# Side-chain changes in a minibinder against a DUF3467 protein

The starting design was a 65-residue minibinder with helical and strand segments, and modelling could not settle how it sat on its target. That target was a DUF3467 domain-containing protein from unclassified Candidatus Saccharibacteria, possibly just one domain of it.

Target sequence: MADNTKKQANINFNLNPNRTPVLYVDSYLISNNDHAVTFSFAQALPGPNQQNIVARVAMTKAQAKDFLKTINDHLEKFEV

Starting design: SRIILKSDAKSDREILREALLILLYIVIMDDEEPAKFNNIEYVFQRGPATPEFLELLRLAEEKLQ

All structures and binding outcomes here were computed, not measured. Each trial was compared with its parent, the best design up to that point. Residues belong to the binder unless marked as the target's.

## 1. D30->S

With D30->S, predicted binding became far tighter, and this variant became the parent. The binder now took a definite position, with S30, in helix 1, resting against target N32 and hydrogen-bonding to target K61. A small, neutral side chain probably suited this spot near the acidic target D34 better than a carboxylate did.

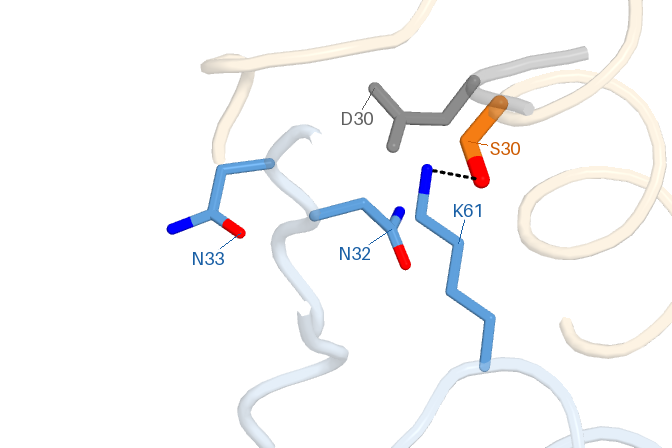
D30->S beside target N32, N33 and K61, with the old side chain gray, the new one orange and target residues blue. Dashes in these pictures mark polar contacts in a single prediction; the discussion ignores those that don't recur across predictions.

## 2. I15->F

The I15->F variant was predicted to perform worse than the parent. I15, in helix 1, had made no consistent contact, whereas phenylalanine reached target Y28. N38 gained a hydrogen bond to target K61, but L23 lost target Y28, suggesting that the ring displaced useful packing.

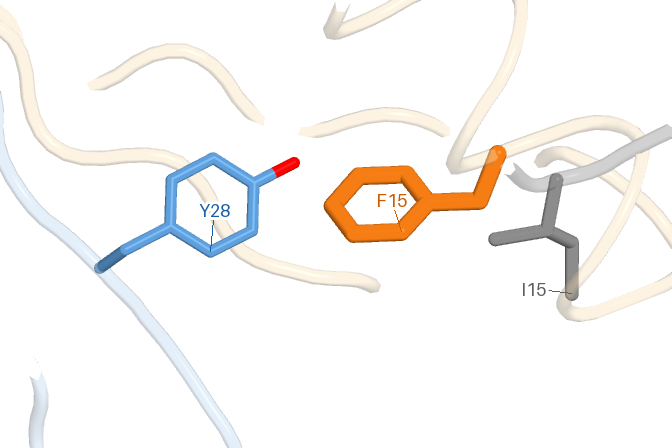
I15->F beside target Y28.

## 3. R17->K/Y42->I

The R17->K/Y42->I variant was expected to bind far worse, and could not be placed reliably. In the parent, helical R17 lay against target L75, while Y42, in strand 2, met target I30 through packing and a backbone hydrogen bond. Either replacement could have removed important support.

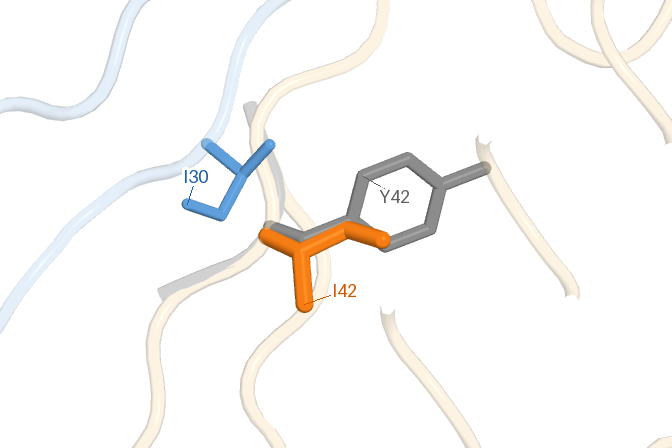
Y42->I beside target I30.

## 4. V27->F

Carrying V27->F, the binder formed a far weaker modelled interaction than the parent. Valine, in helix 1, had nestled among target V37, K61, A64 and K65. Phenylalanine exchanged target K61 for L68, while the binder's L20, L24 and I28 each lost a contact with the target helix. The ring probably wedged the helices apart.

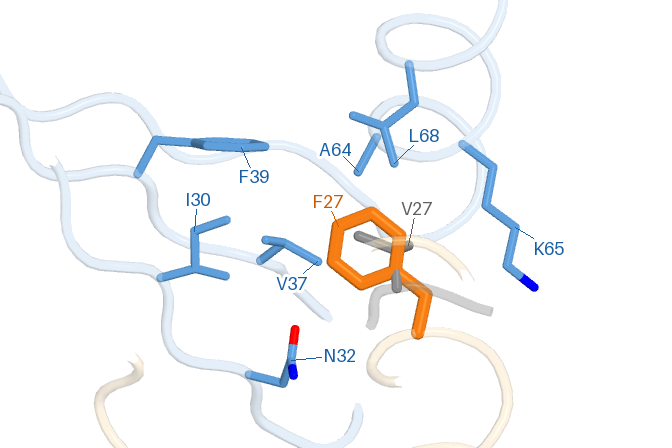
V27->F among target V37, A64, K65 and L68.

## 5. L20->Y/F44->A

As a result of L20->Y/F44->A, much predicted affinity was lost, along with any dependable placement. L20, in helix 1, had touched target I71 and N72, and F44, in strand 2, had packed and paired backbones with target Y28. Crowding by tyrosine or loss of the F44 ring could each explain this.

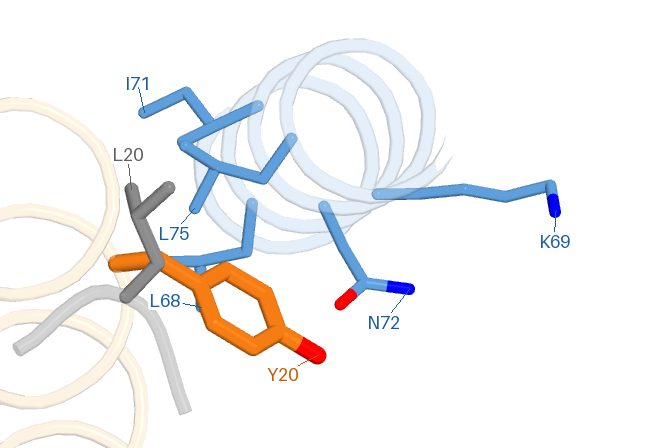
L20->Y near target L68, I71, N72 and L75.

## 6. E41->W

Introducing E41->W loosened predicted binding. Glutamate, in strand 2, had only grazed target I30 and S31, while tryptophan spread across target L29, I30, S31, T38 and S40. The contacts did not explain the decline, a reminder that broader coverage need not improve a design.

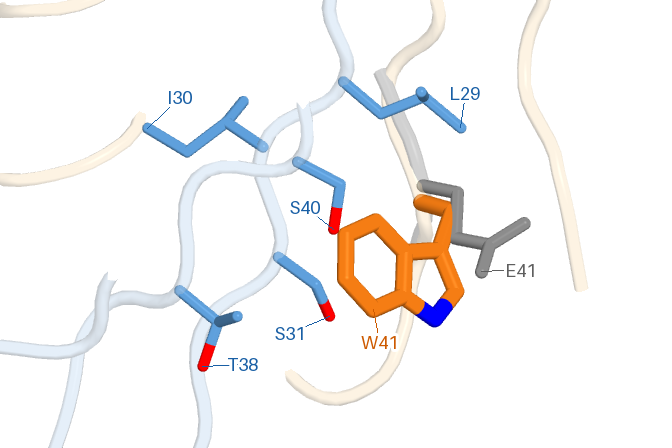
E41->W beside target L29, I30, S31, T38 and S40.

## 7. D31->P

The D31->P variant performed far worse than the parent in prediction. Aspartate had formed salt bridges with target K61 and K65, but proline merely brushed the former, and L23, L24 and V27 each lost a contact. Lacking both charge and a backbone amide hydrogen, proline probably removed the attraction and strained helix 1.

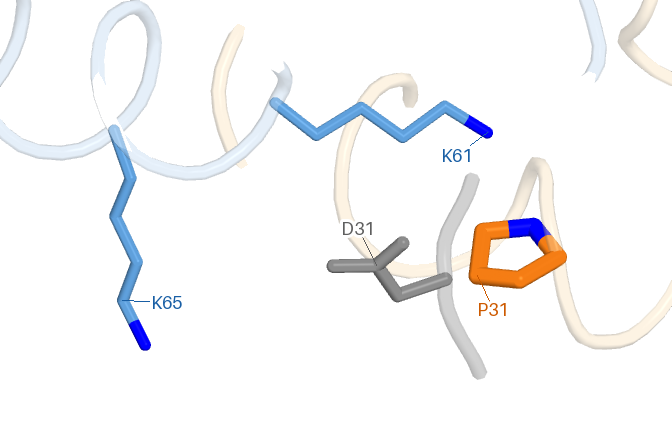
D31->P beside target K61 and K65.

## 8. L23->M/D31->E

The L23->M/D31->E variant was predicted to bind better and became the parent. In helix 1, methionine kept leucine's contacts with target Y28, I30 and L68 and also reached target F39. Glutamate retained the salt bridge to target K65 but now simply packed against target K61. Methionine's flexible reach may have filled the hydrophobic patch better, though neither mutation was tested alone.

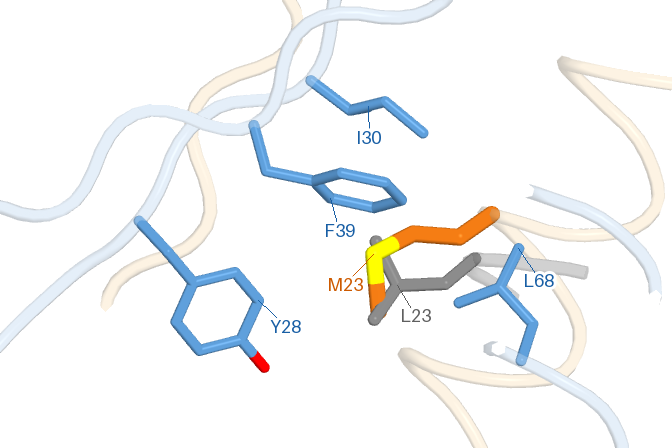
L23->M among target Y28, I30, F39 and L68.

## 9. V27->F

Carrying V27->F on this newer parent, the binder again formed a far weaker computed interaction. The ring once more traded target K61 for L68. Despite some new contacts nearby, L20 lost target I71, and L24 lost target K65 and K69. Similar losses in both backgrounds suggested limited room at position 27.

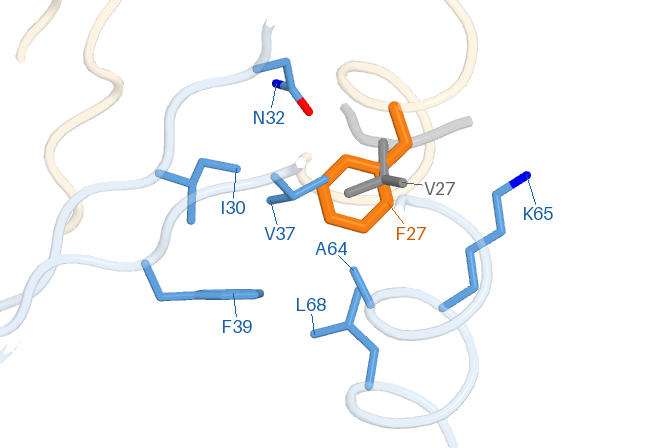
V27->F among target V37, F39, A64, K65 and L68.

## 10. S30->E/I40->V

The mutations S30->E/I40->V cost a great deal of predicted affinity. Glutamate replaced serine's hydrogen bonds to target K61 with a salt bridge, but came close to the negative target D34, and N38 lost target N32. Loop position 40 stayed marginal to the interface. Repulsion would fit the poor showing of the original D30 too, although valine's share was unresolved.

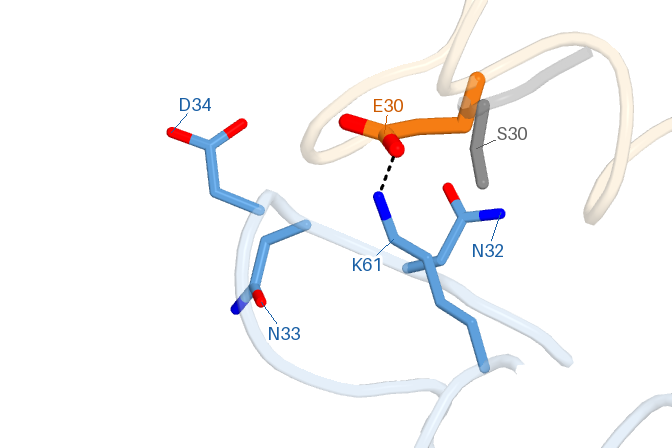
S30->E beside target N32, N33, D34 and K61.

## 11. E31->W

With E31->W, modelled binding became looser. Tryptophan lay across target K61, A62 and K65 but gave up the salt bridge, and V27 lost target K61. Beside these lysines, negative charge seemed more useful than a broad ring.

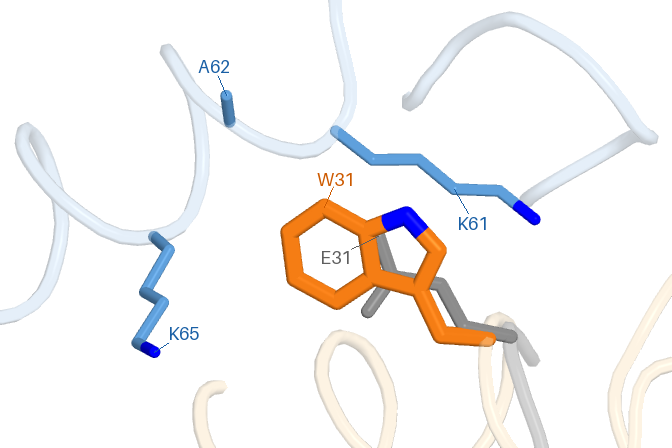
E31->W beside target K61, A62 and K65.

## 12. L54->K

The L54->K variant was predicted to perform on par with the parent and was not kept. Neither side chain at this helix 2 position made lasting contact with the target, which probably explains why the added charge mattered little.

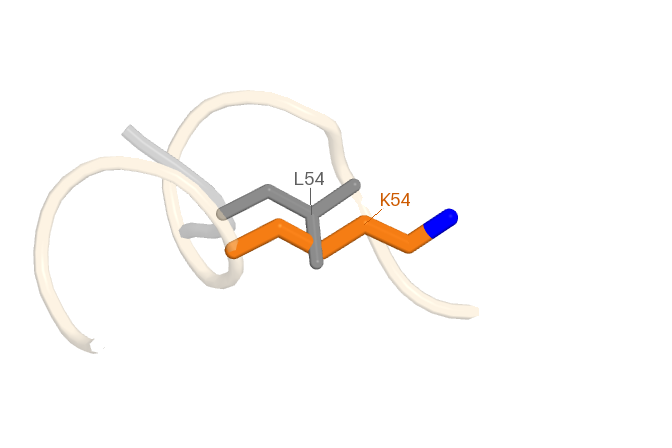
L54->K, with no target residue near enough to draw.

## 13. N38->D

The N38->D variant was expected to bind about equally well, so the parent stayed. This loop position still rested on target N32 and N33. Aspartate gained a salt bridge to target K61, but the hydrogen bond to target D34 gave way to a close pair of like charges. The effects may have cancelled.

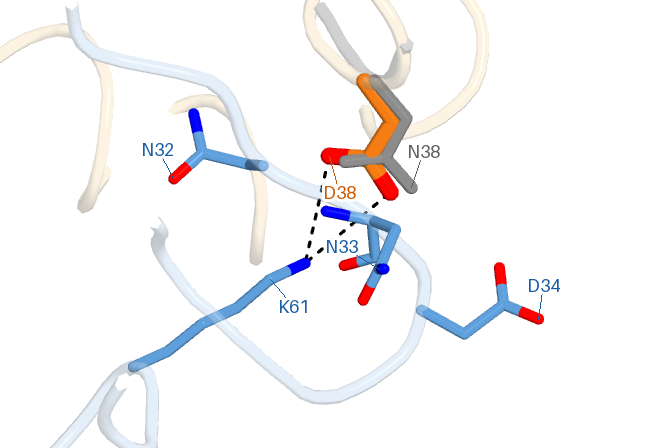
N38->D beside target N32, N33, D34 and K61.

## 14. L20->T

Carrying L20->T, the binder formed a stronger predicted interaction and became the parent. Threonine kept target I71 and N72 and added target L68, while Q45, in strand 2, reached target S27. The shorter side chain may have let the binder settle more snugly.

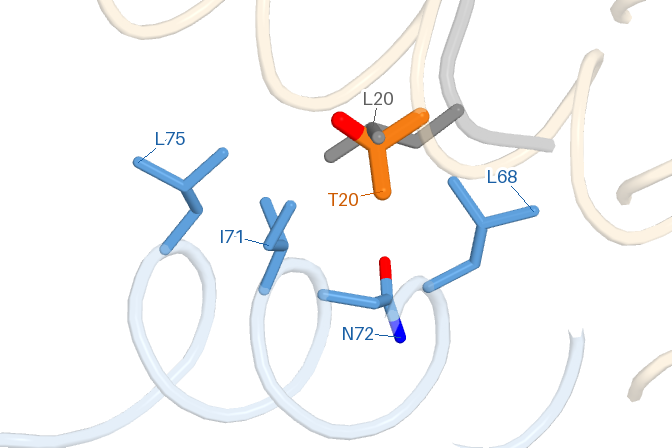
L20->T beside target L68, I71, N72 and L75.

## 15. I26->A

As a result of I26->A, predicted affinity fell. Isoleucine, in helix 1, had only skimmed target I30 and N32, and alanine skimmed just the latter. A19 gained target Y28 while Q45 lost target S27, so I26 may have helped indirectly by holding helix and strand in position.

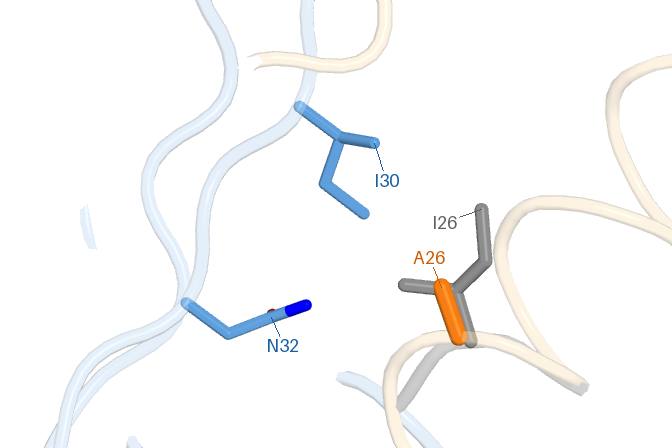
I26->A beside target I30 and N32.

## 16. L24->P

Introducing L24->P made predicted binding far looser and left the binder's position uncertain. Leucine had lain against target K65, L68 and K69. Proline probably both removed that packing and disrupted helix 1 in the middle of its binding face.

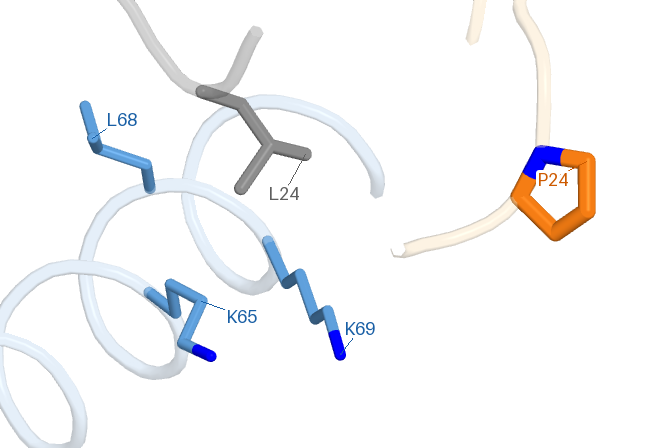
L24->P overlaid on the parent's pose, beside target K65, L68 and K69.

## 17. R17->L/L24->E

The R17->L/L24->E variant was modelled as performing worse than the parent. L17 kept target L75 and added target E76, but E24 retained only a faint touch on target L68, and R13 and T20 lost contacts too. Glutamate plausibly lacked the hydrophobic surface needed there, though its effect was not isolated.

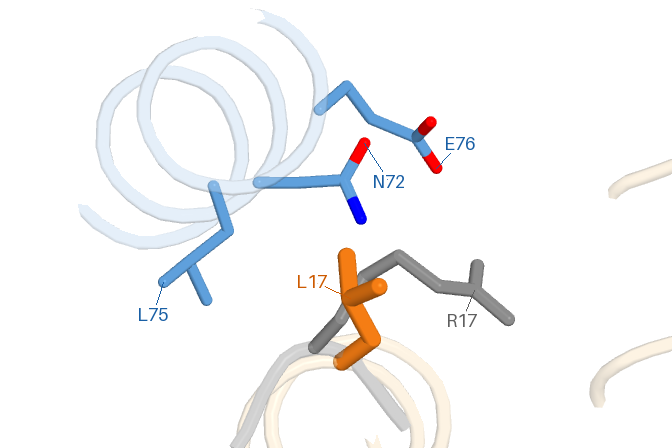
R17->L beside target N72, L75 and E76.

## 18. T20->W

The T20->W variant was predicted to bind far worse. Tryptophan added contacts with target F67 and L75, but M23 lost target F39 and Q45 lost target S27. Its bulk probably shifted the rest of the interface, in keeping with threonine's advantage over leucine and the poor result of the variant containing Y20.

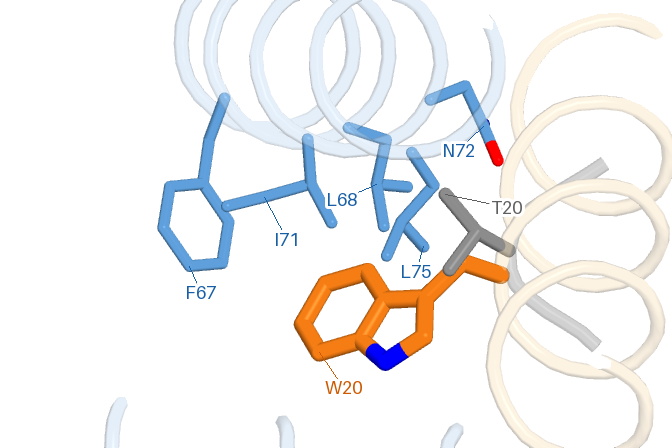
T20->W among target F67, L68, I71, N72 and L75.

## The best design and what the target favored

The best design came from trial 14 and carried L20->T/L23->M/D30->S/D31->E. Its predicted binding was far better than that of the starting design, and its interface was modelled with confidence.

Final design: SRIILKSDAKSDREILREATLIMLYIVIMSEEEPAKFNNIEYVFQRGPATPEFLELLRLAEEKLQ

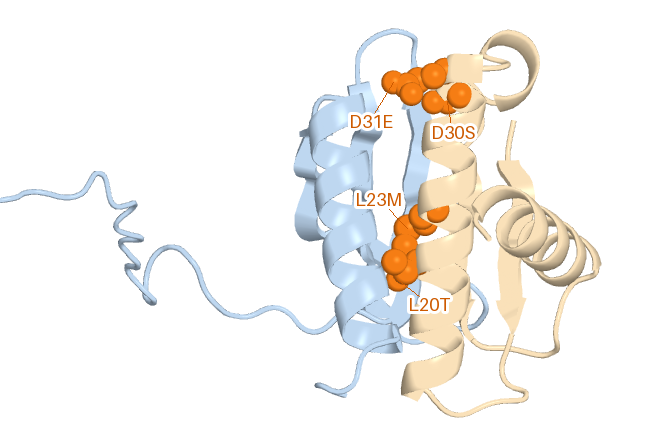
The whole final complex, with the target pale blue, the binder pale orange and side chains that differ from the start as orange spheres.

The predictions favored a binder that held this target with a helix and a strand together. Y42 and F44 paired backbones with target I30 and Y28 and packed against them, and N39 extended the pairing to target N32. Along helix 1, R13, L16 and R17 gathered around target L75.

In the centre, the predictions favored side chains sized to the space: compact threonine at 20, hydrophobic leucine at 24, supporting isoleucine at 26 and small valine at 27. Flexible methionine at 23 was favored jointly with glutamate at 31. Charge appeared to need precise placement, with an acid at 31 facing target K65, but a small, neutral hydrogen-bonding residue at 30, near target D34.

The predictions disfavored proline in the binding helix, acid at 30, and aromatic bulk at 15, 20, 27, 31 or 41, even where it touched more of the target.